# A nanobody on the helical face of a BetI-type repressor domain

The surface this nanobody covers is mostly helical, with aliphatic and aromatic side chains bordered by charged ones. It belongs to a BetI-type transcriptional repressor C-terminal domain-containing protein from an Actinomycetota bacterium. All structures and binding effects here, however believable, are computed rather than measured.

Target: MRYLVEEDVAYQKVWLELQALAWSQPGLRERVARVHGEWRGVLLEAFERARVEHSIDIPVGVLVTLVTTFNEGVILNRASGISDGHAELLEWIERWLGDGDRGAQ

Starting nanobody: QVQLQESGGGLVQAGGSLRLSCAASGRFLIPITMGWFRQAPGKEREFVTAISLPGGSTNYADSVKGRFTISRDNAKNTAYLQMNSLKPEDTAVYYCAGTLLFGSLLEEDAQYWGQGTQVTVSS

A model of the two together, with the target as the first chain:
């Protein structure tokens, strides 16, 4: 079953194309930046509200930036048919942060 | 370490409705995309639906479109699956799943899994 993957690629491709076009069009660049800011705001709020405690070692902004930057890389790679290593990196990030949580005694 | 707690399963007659819940908890991370898979006896686990935080985008398997609705309460970090017009073919163990990836919930991308809840639809 490949409908989810194909639908996902189409949506992500449009977003990548808009960002590339924004490189040379200041008005579009401003709109792209506004969308990014709105998405970042949603993620900041969700991460802050979902926490049991405020960050002890890692500020919420850092966590959101890590997640968004990693995702942009995954989106770009998958648009080129590259998927190697993404699942492994996700597991590594979870384990690393999970160890930090456990080690934050 | 994100944990997913599922609830809401049960027995219902064909044509009936159920609502499943999946509450996520964690200190540093939350799932960006949450959703459900299901597995009927003797069948492979299959994707049902997912919802993603940025933009609130949703995806549905063709077999449930128009009957199932996924939503998310970001304040409670909880996803809900409203299942209407249930059919005997919907009988399965439903597994909540989550990932830090945007936009889709491929089984290989799922980092967090619930224990599963039984949904049984009698004719």
């Amino acid at each position: 079953m490949r409908y989810l993957v194909e639908e996902d690629v189409a949506y992500q491709k449009v977003w990548l194309e808009l960002q590339a076009l924004a490189w040379s069009q200041p008005g579009l660049r401003e709109r792209v930046a506004r969308v990014h800011g709105e998405w970042r705001g949603v993620l900041l709020e969700a991460f802050e509200r979902a926490r049991v405690e405020h960050s002890i070692d890692i500020p919420v902004g850092v966590l959101v930036t890590l997640v968004t930057t990693f995702n942009e890389g995954v989106i770009l790679n998958r648009a080129s048919g590259i998927s190697d290593g993404h699942a492994e990196l996700l597991e590594w990030i979870e384990r690393w942060l999970g160890d930090g949580d456990r080690g934050a005694q | 370490q994100v944990q997913l707690q599922e609830s809401g399963g049960g027995l219902v007659q064909a044509g009936g409705s159920l609502r499943l819940s999946c509450a996520a908890s964690g200190r540093f991370l939350i799932p960006i995309t949450m959703g459900w898979f299901r597995q009927a006896p003797g069948k492979e686990r299959e994707f049902v639906t997912a919802i993603s935080l940025p933009g609130g985008s949703t995806n549905y398997a063709d077999s449930v479109k128009g009957r199932f609705t996924i939503s998310r309460d970001n304040a409670k970090n909880t996803a809900y699956l409203q299942m209407n017009s249930l059919k005997p073919e919907d009988t399965a163990v439903y597994y909540c799943a989550g990932t830090l990836l945007f936009g889709s919930l491929l089984e290989e991308d799922a980092q967090y899994w619930g224990q599963g809840t039984q949904v049984t639809v009698s004719s």

Numbering runs sequentially along each chain, not by an antibody scheme. Substitutions are always in the nanobody, and each variant is compared with the working design, the best one so far.

## CDR3 and its flanking contacts

The first variant combines N59V in CDR2 with T99M, G103R and L106Y in CDR3. Asn59 grazes target Glu7, Thr99 has no steady partner, Gly103 brushes Asp8, and Leu106 rests on Val5. It comes out behind in the prediction. Arg103 reaches target Trp39, Asn71 and Glu72, forming a salt bridge with the last, but the nanobody shifts and its Leu29 and Ile32 lose hydrophobic contacts, which may outweigh the gain.

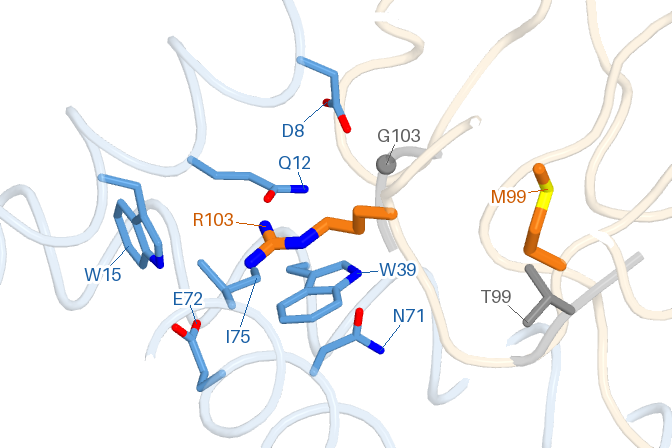
G103R and T99M near target Trp39, Asn71 and Glu72, with old side chains gray, new ones orange and target residues blue. Throughout, dashed lines are the polar contacts of just the one model drawn; some don't hold up in repeat predictions, and the text doesn't count them.

Y112H changes a CDR3 tyrosine that hydrogen-bonds to and lies against target Glu94. The substitution is predicted to be neutral. Histidine keeps both interactions, so either polar ring seems adequate.

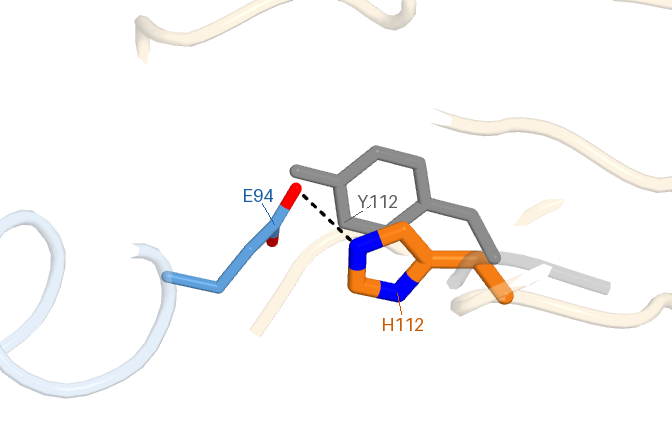
Y112H beside target Glu94.

R27G, L101A and D109S shorten three side chains. Arg27 in CDR1 pairs with target Asp101, the nanobody's Leu101 sits against Phe70 and Leu90, and Asp109 pairs with Arg78. This variant is far less likely to bind, by the model, and has no reliable placement. Removing two salt bridges and hydrophobic bulk together is probably too much.

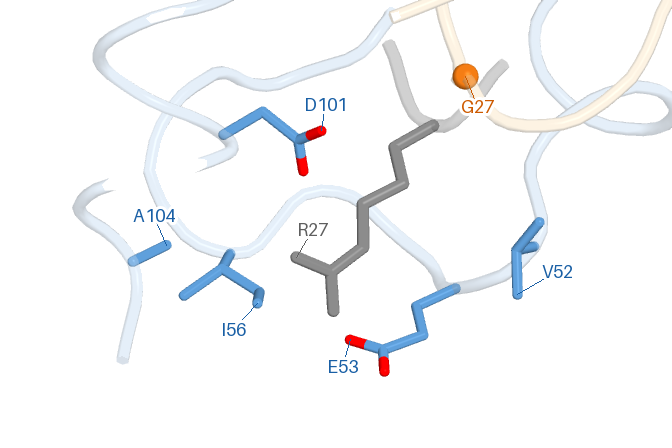
R27G overlaid on the earlier pose, near target Glu53, Ile56 and Asp101.

Next come L53W, L100Q, L101W and D109E. Leu53 in CDR2 touches target Leu43, while Leu100 touches Leu90 and makes a backbone hydrogen bond to Asn71. Leu101 and Asp109 have the partners just described. The set is computed to be strongly unfavorable, with an uncertain binding mode. Two tryptophans may overfill spaces suited to leucine, though no substitution is isolated.

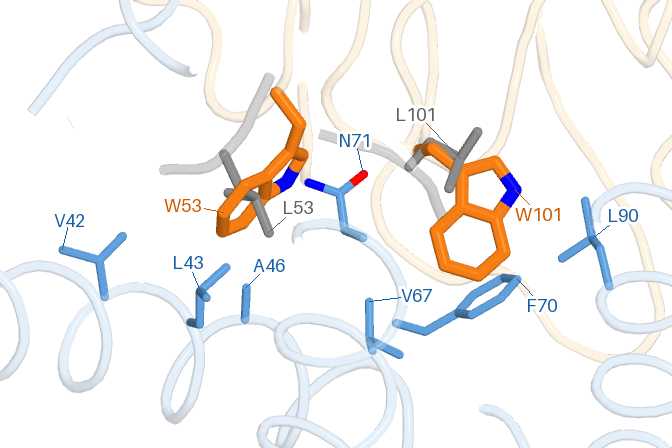
L101W and L53W among target Leu43, Val67, Phe70 and Leu90.

T99I alone alters the start of CDR3, where threonine makes no lasting target contact. It falls far behind in the prediction, and the model cannot settle on a complex. Contacts do not explain this; the small polar side chain may support the loop's shape.

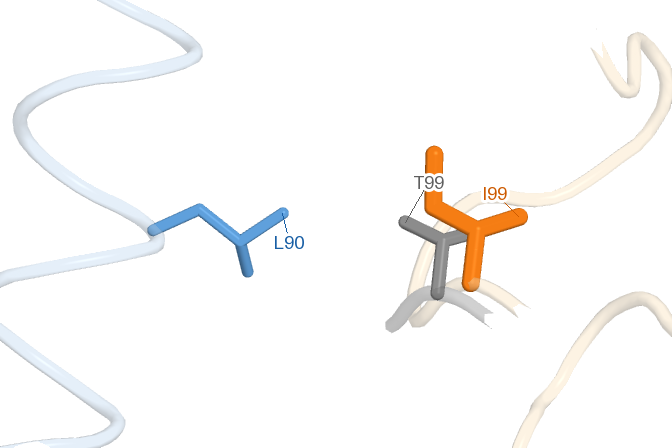
T99I with target Leu90.

## Loop contacts around target Leu43, Asn71 and Leu90

L53R accompanies F102P, G103F and S104G. Leu53 and Phe102 both touch target Leu43, and Phe102 also meets Thr68 and Asn71, hydrogen-bonding to the latter through its backbone. Gly103 skims Asp8, and Ser104 hydrogen-bonds to it. The variant is inferior by the score and lacks a dependable pose. Arginine brings charge to a greasy patch, and proline has no backbone NH to donate, so either could contribute.

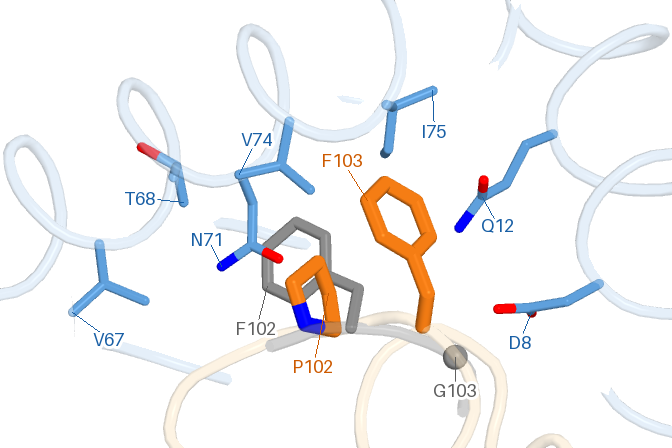
F102P and G103F overlaid on the earlier pose, near target Asp8, Thr68 and Asn71.

P31I, L100I and A110V change two residues without regular partners, plus the leucine that meets target Asn71 and Leu90. The model finds binding about equally likely. Ile100 preserves both contacts, suggesting that a similar aliphatic group will do, although the nanobody's Ile32 loses target Phe47.

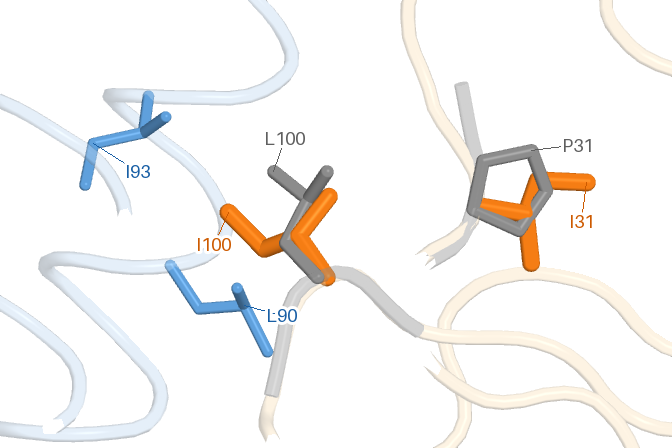
L100I and P31I with target Leu90 and Ile93.

Another variant carries F28Y, L53I and T99V. Phe28 in CDR1 lies against target Leu63 and Asp101, Leu53 against Leu43, and Thr99 has no stable contact. These conservative changes are predicted to be highly deleterious, leaving no trustworthy pose. Like T99I, T99V removes a hydroxyl, which makes it a suspect, but the other two cannot be cleared.

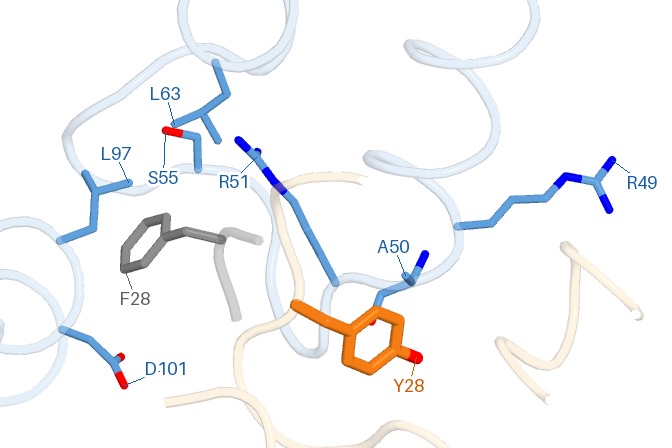
F28Y overlaid on the earlier pose, near target Leu63, Leu97 and Asp101.

D109N removes the charge that pairs with target Arg78. The prediction is essentially unchanged. Asn109 has no steady partner, while framework Ala75 picks up target Arg49. This salt bridge appears dispensable in the starting design.

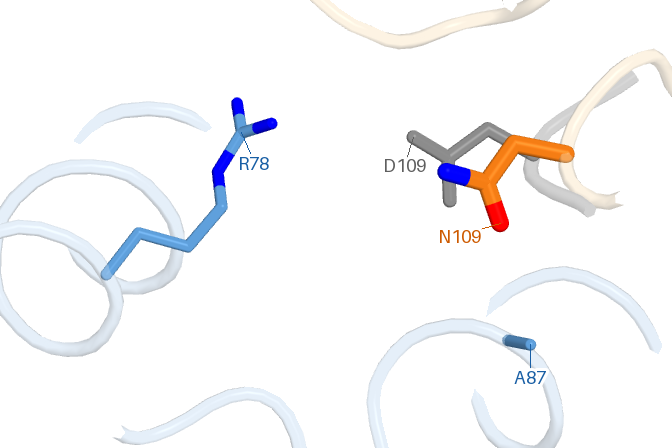
D109N near target Arg78 and Ala87.

I32Q, G55L, L100A and F102Y span all three loops. Ile32 contacts target Phe47 and Val67, and Gly55 just reaches Trp39. Leu100 and Phe102 both bond to Asn71 and cover Leu90 and Leu43, respectively. The result is much inferior by the score, with no convincing arrangement. Weaker hydrophobic packing at nanobody positions 32 and 100 is one plausible cause.

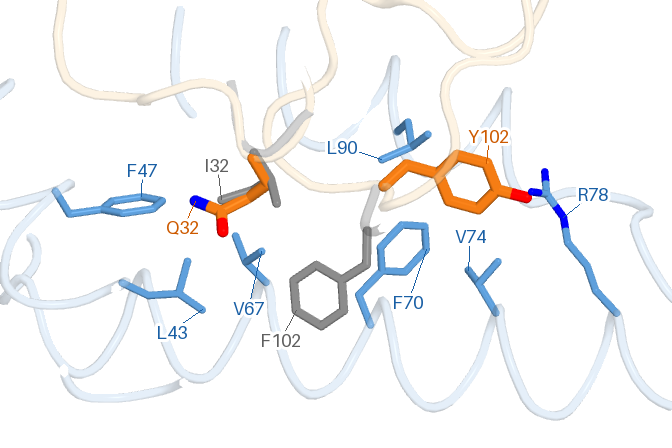
F102Y and I32Q overlaid on the earlier pose, near target Leu43, Phe47 and Val67.

P54S, N59E and L101I replace the CDR2 proline on target Trp39, the asparagine near Glu7, and the leucine on Phe70 and Leu90. Together they are computed to be unfavorable. The nanobody shifts, Ser54 only grazes Val42, and Ile101 keeps Leu90 but loses Phe70. Glu59 sits near target Glu7, so repulsion may play a part.

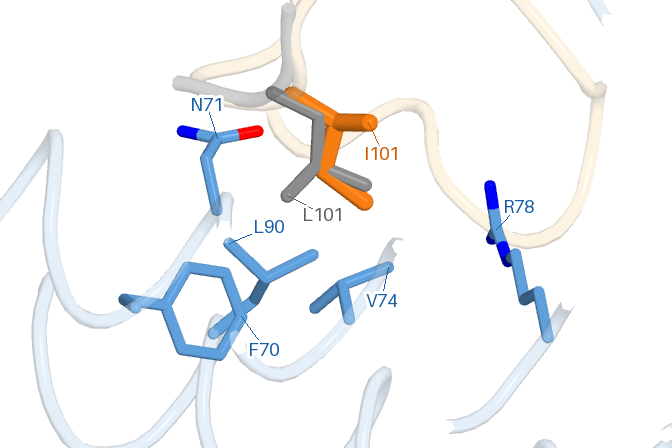
L101I among target Phe70, Val74 and Leu90.

## The CDR1 patch and the middle of CDR3

L101I returns with F28T, I30P and S104P. Beforehand, Leu101 touches target Phe70 and Leu90, Phe28 touches Leu63 and Asp101, Ile30 covers Ala46 and Phe47, and Ser104 bonds to Asp8. This variant comes out ahead in the prediction and becomes the working design. Thr28 meets Leu97, Pro30 and Ile101 keep their predecessors' partners, and Pro104 loses the Asp8 bond while neighboring Gly103 gains a backbone bond to target Gln12. The prolines may stiffen their loops usefully, though credit belongs to the whole set.

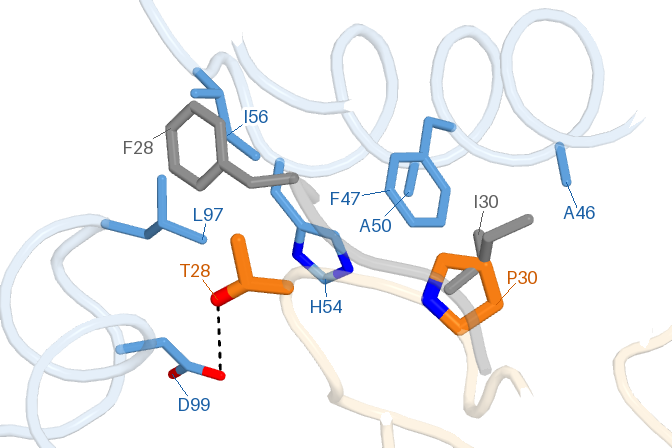
F28T and I30P near target Ala46, Phe47 and Leu97.

On that background come S57E, F102L and E108P. Ser57 in CDR2 has no steady partner, Phe102 now contacts target Asn71, and Glu108 brushes Ala87. The combination is predicted to be neutral and is not kept. Glu57 gains a hydrogen bond to target Tyr11 as Asn59 loses one to Asp8, perhaps an even trade. Leu102 retains the Asn71 contacts, so a ring seems unnecessary there.

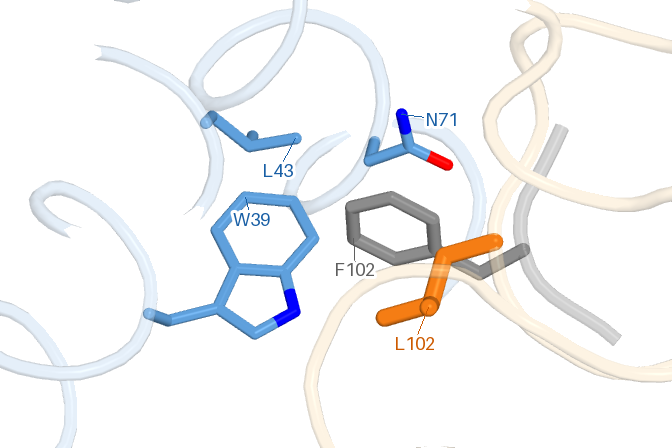
F102L near target Trp39, Leu43 and Asn71.

G26S joins L100A, I101T and F102W. Gly26 in CDR1 skims target His54, Leu100 and Phe102 bond to Asn71, and Ile101 lies against Phe70 and Leu90. By the model, this variant is much less likely to bind, and its position is unresolved. It probably gives up too much aliphatic surface, and tryptophan may add crowding.

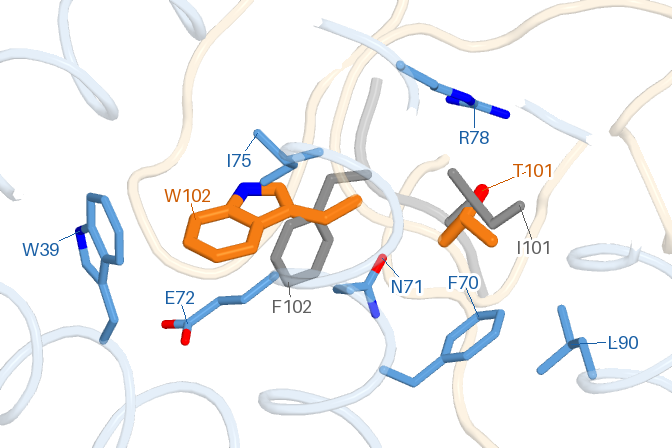
F102W and I101T near target Trp39, Phe70, Asn71 and Leu90.

G56K, F102T and L106Y alter a CDR2 glycine without a steady contact, the phenylalanine at target Asn71, and a leucine now barely reaching Arg78. The set is superior by the score and is carried forward. Thr102 keeps the Asn71 contacts, and Lys56 has no regular partner. Tyr106 lies against target Val5 and Arg78, and Glu108 gains a salt bridge to that arginine. These additions may explain the gain, but L106Y also appeared in the first variant, so context likely matters.

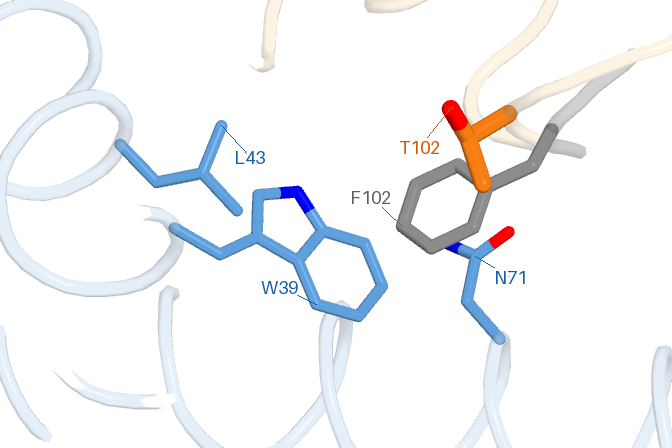
F102T near target Trp39, Leu43 and Asn71.

## CDR2 beside target Trp39 and Val42

P54T alone replaces the proline resting on target Trp39. It is predicted to be beneficial and enters the working design. Thr54 contacts Tyr3, Glu6 and Val42, hydrogen-bonding to Glu6 through both backbone and side chain. The nanobody's Ser52 and Leu53 also bond to Glu6. Threonine supplies an NH and a hydroxyl that proline lacks, probably letting the loop cradle the carboxylate. Serine offers these too, but P54S came with other substitutions and lacks the methyl group.

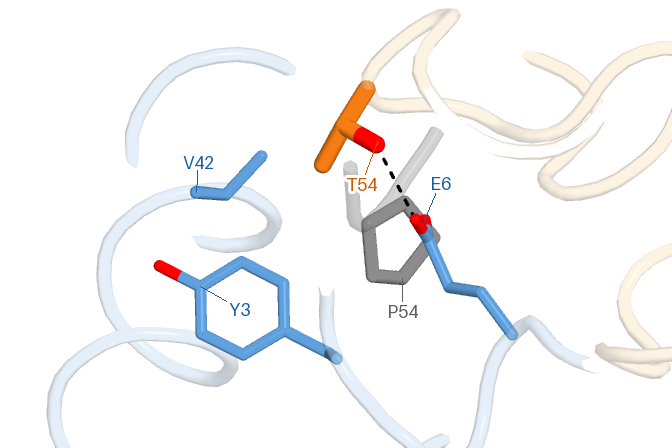
P54T near target Tyr3, Glu6 and Val42, with the old nanobody overlaid on the new pose.

L53P changes the adjacent leucine, which covers target Val42 and Leu43 and bonds to Glu6 through its backbone. It is computed to be very unfavorable, and no credible pose emerges. Proline likely costs both the backbone donor and leucine's hydrophobic reach.

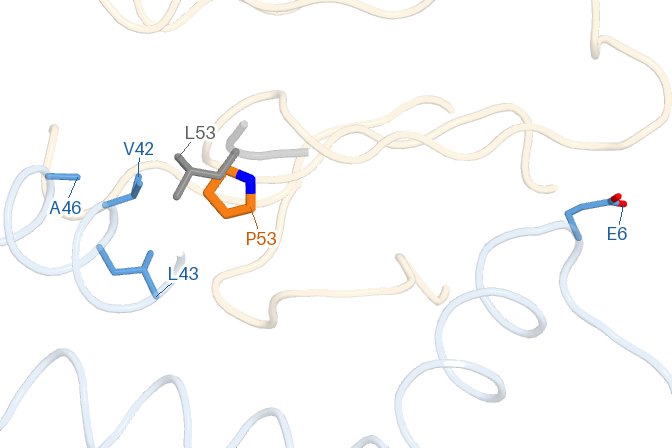
L53P near target Glu6, Val42 and Leu43.

## The whole interface

The best design overall carries F28T, I30P, P54T, G56K, L101I, F102T, S104P and L106Y. It comes out far ahead of the start in the prediction, with a confidently modelled interface.

Final nanobody: QVQLQESGGGLVQAGGSLRLSCAASGRTLPPITMGWFRQAPGKEREFVTAISLTGKSTNYADSVKGRFTISRDNAKNTAYLQMNSLKPEDTAVYYCAGTLITGPLYEEDAQYWGQGTQVTVSS

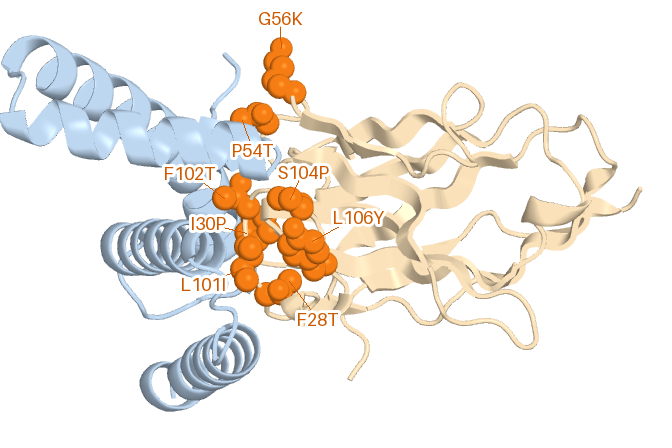
The final complex, with the target pale blue, the nanobody pale orange and side chains that differ from the start as orange spheres.

The predictions favor hydrophobic coverage by moderately sized side chains. Nanobody Leu29, Pro30, Ile32 and Leu53 cover the patch around target Leu43, Phe47 and Leu63, while Ile101 meets Phe70, Val74 and Leu90. They also favor hydrogen-bond donors at nanobody positions 52 to 54 for target Glu6, and backbone bonds from positions 100 and 102 to Asn71. Position 100 accepts leucine or isoleucine, and 102 accepts phenylalanine, leucine or threonine. At the edges, Arg27 pairs with target Asp101, Tyr106 lies on Arg78, and a polar ring at 112 suits Glu94.

The model argues against replacing nanobody Thr99 with a hydrophobic residue or Leu53 with proline. On weaker evidence from combined substitutions, it also disfavors tryptophan at 53, 101 or 102, small side chains at 100 or 101, and an acidic residue facing target Glu7.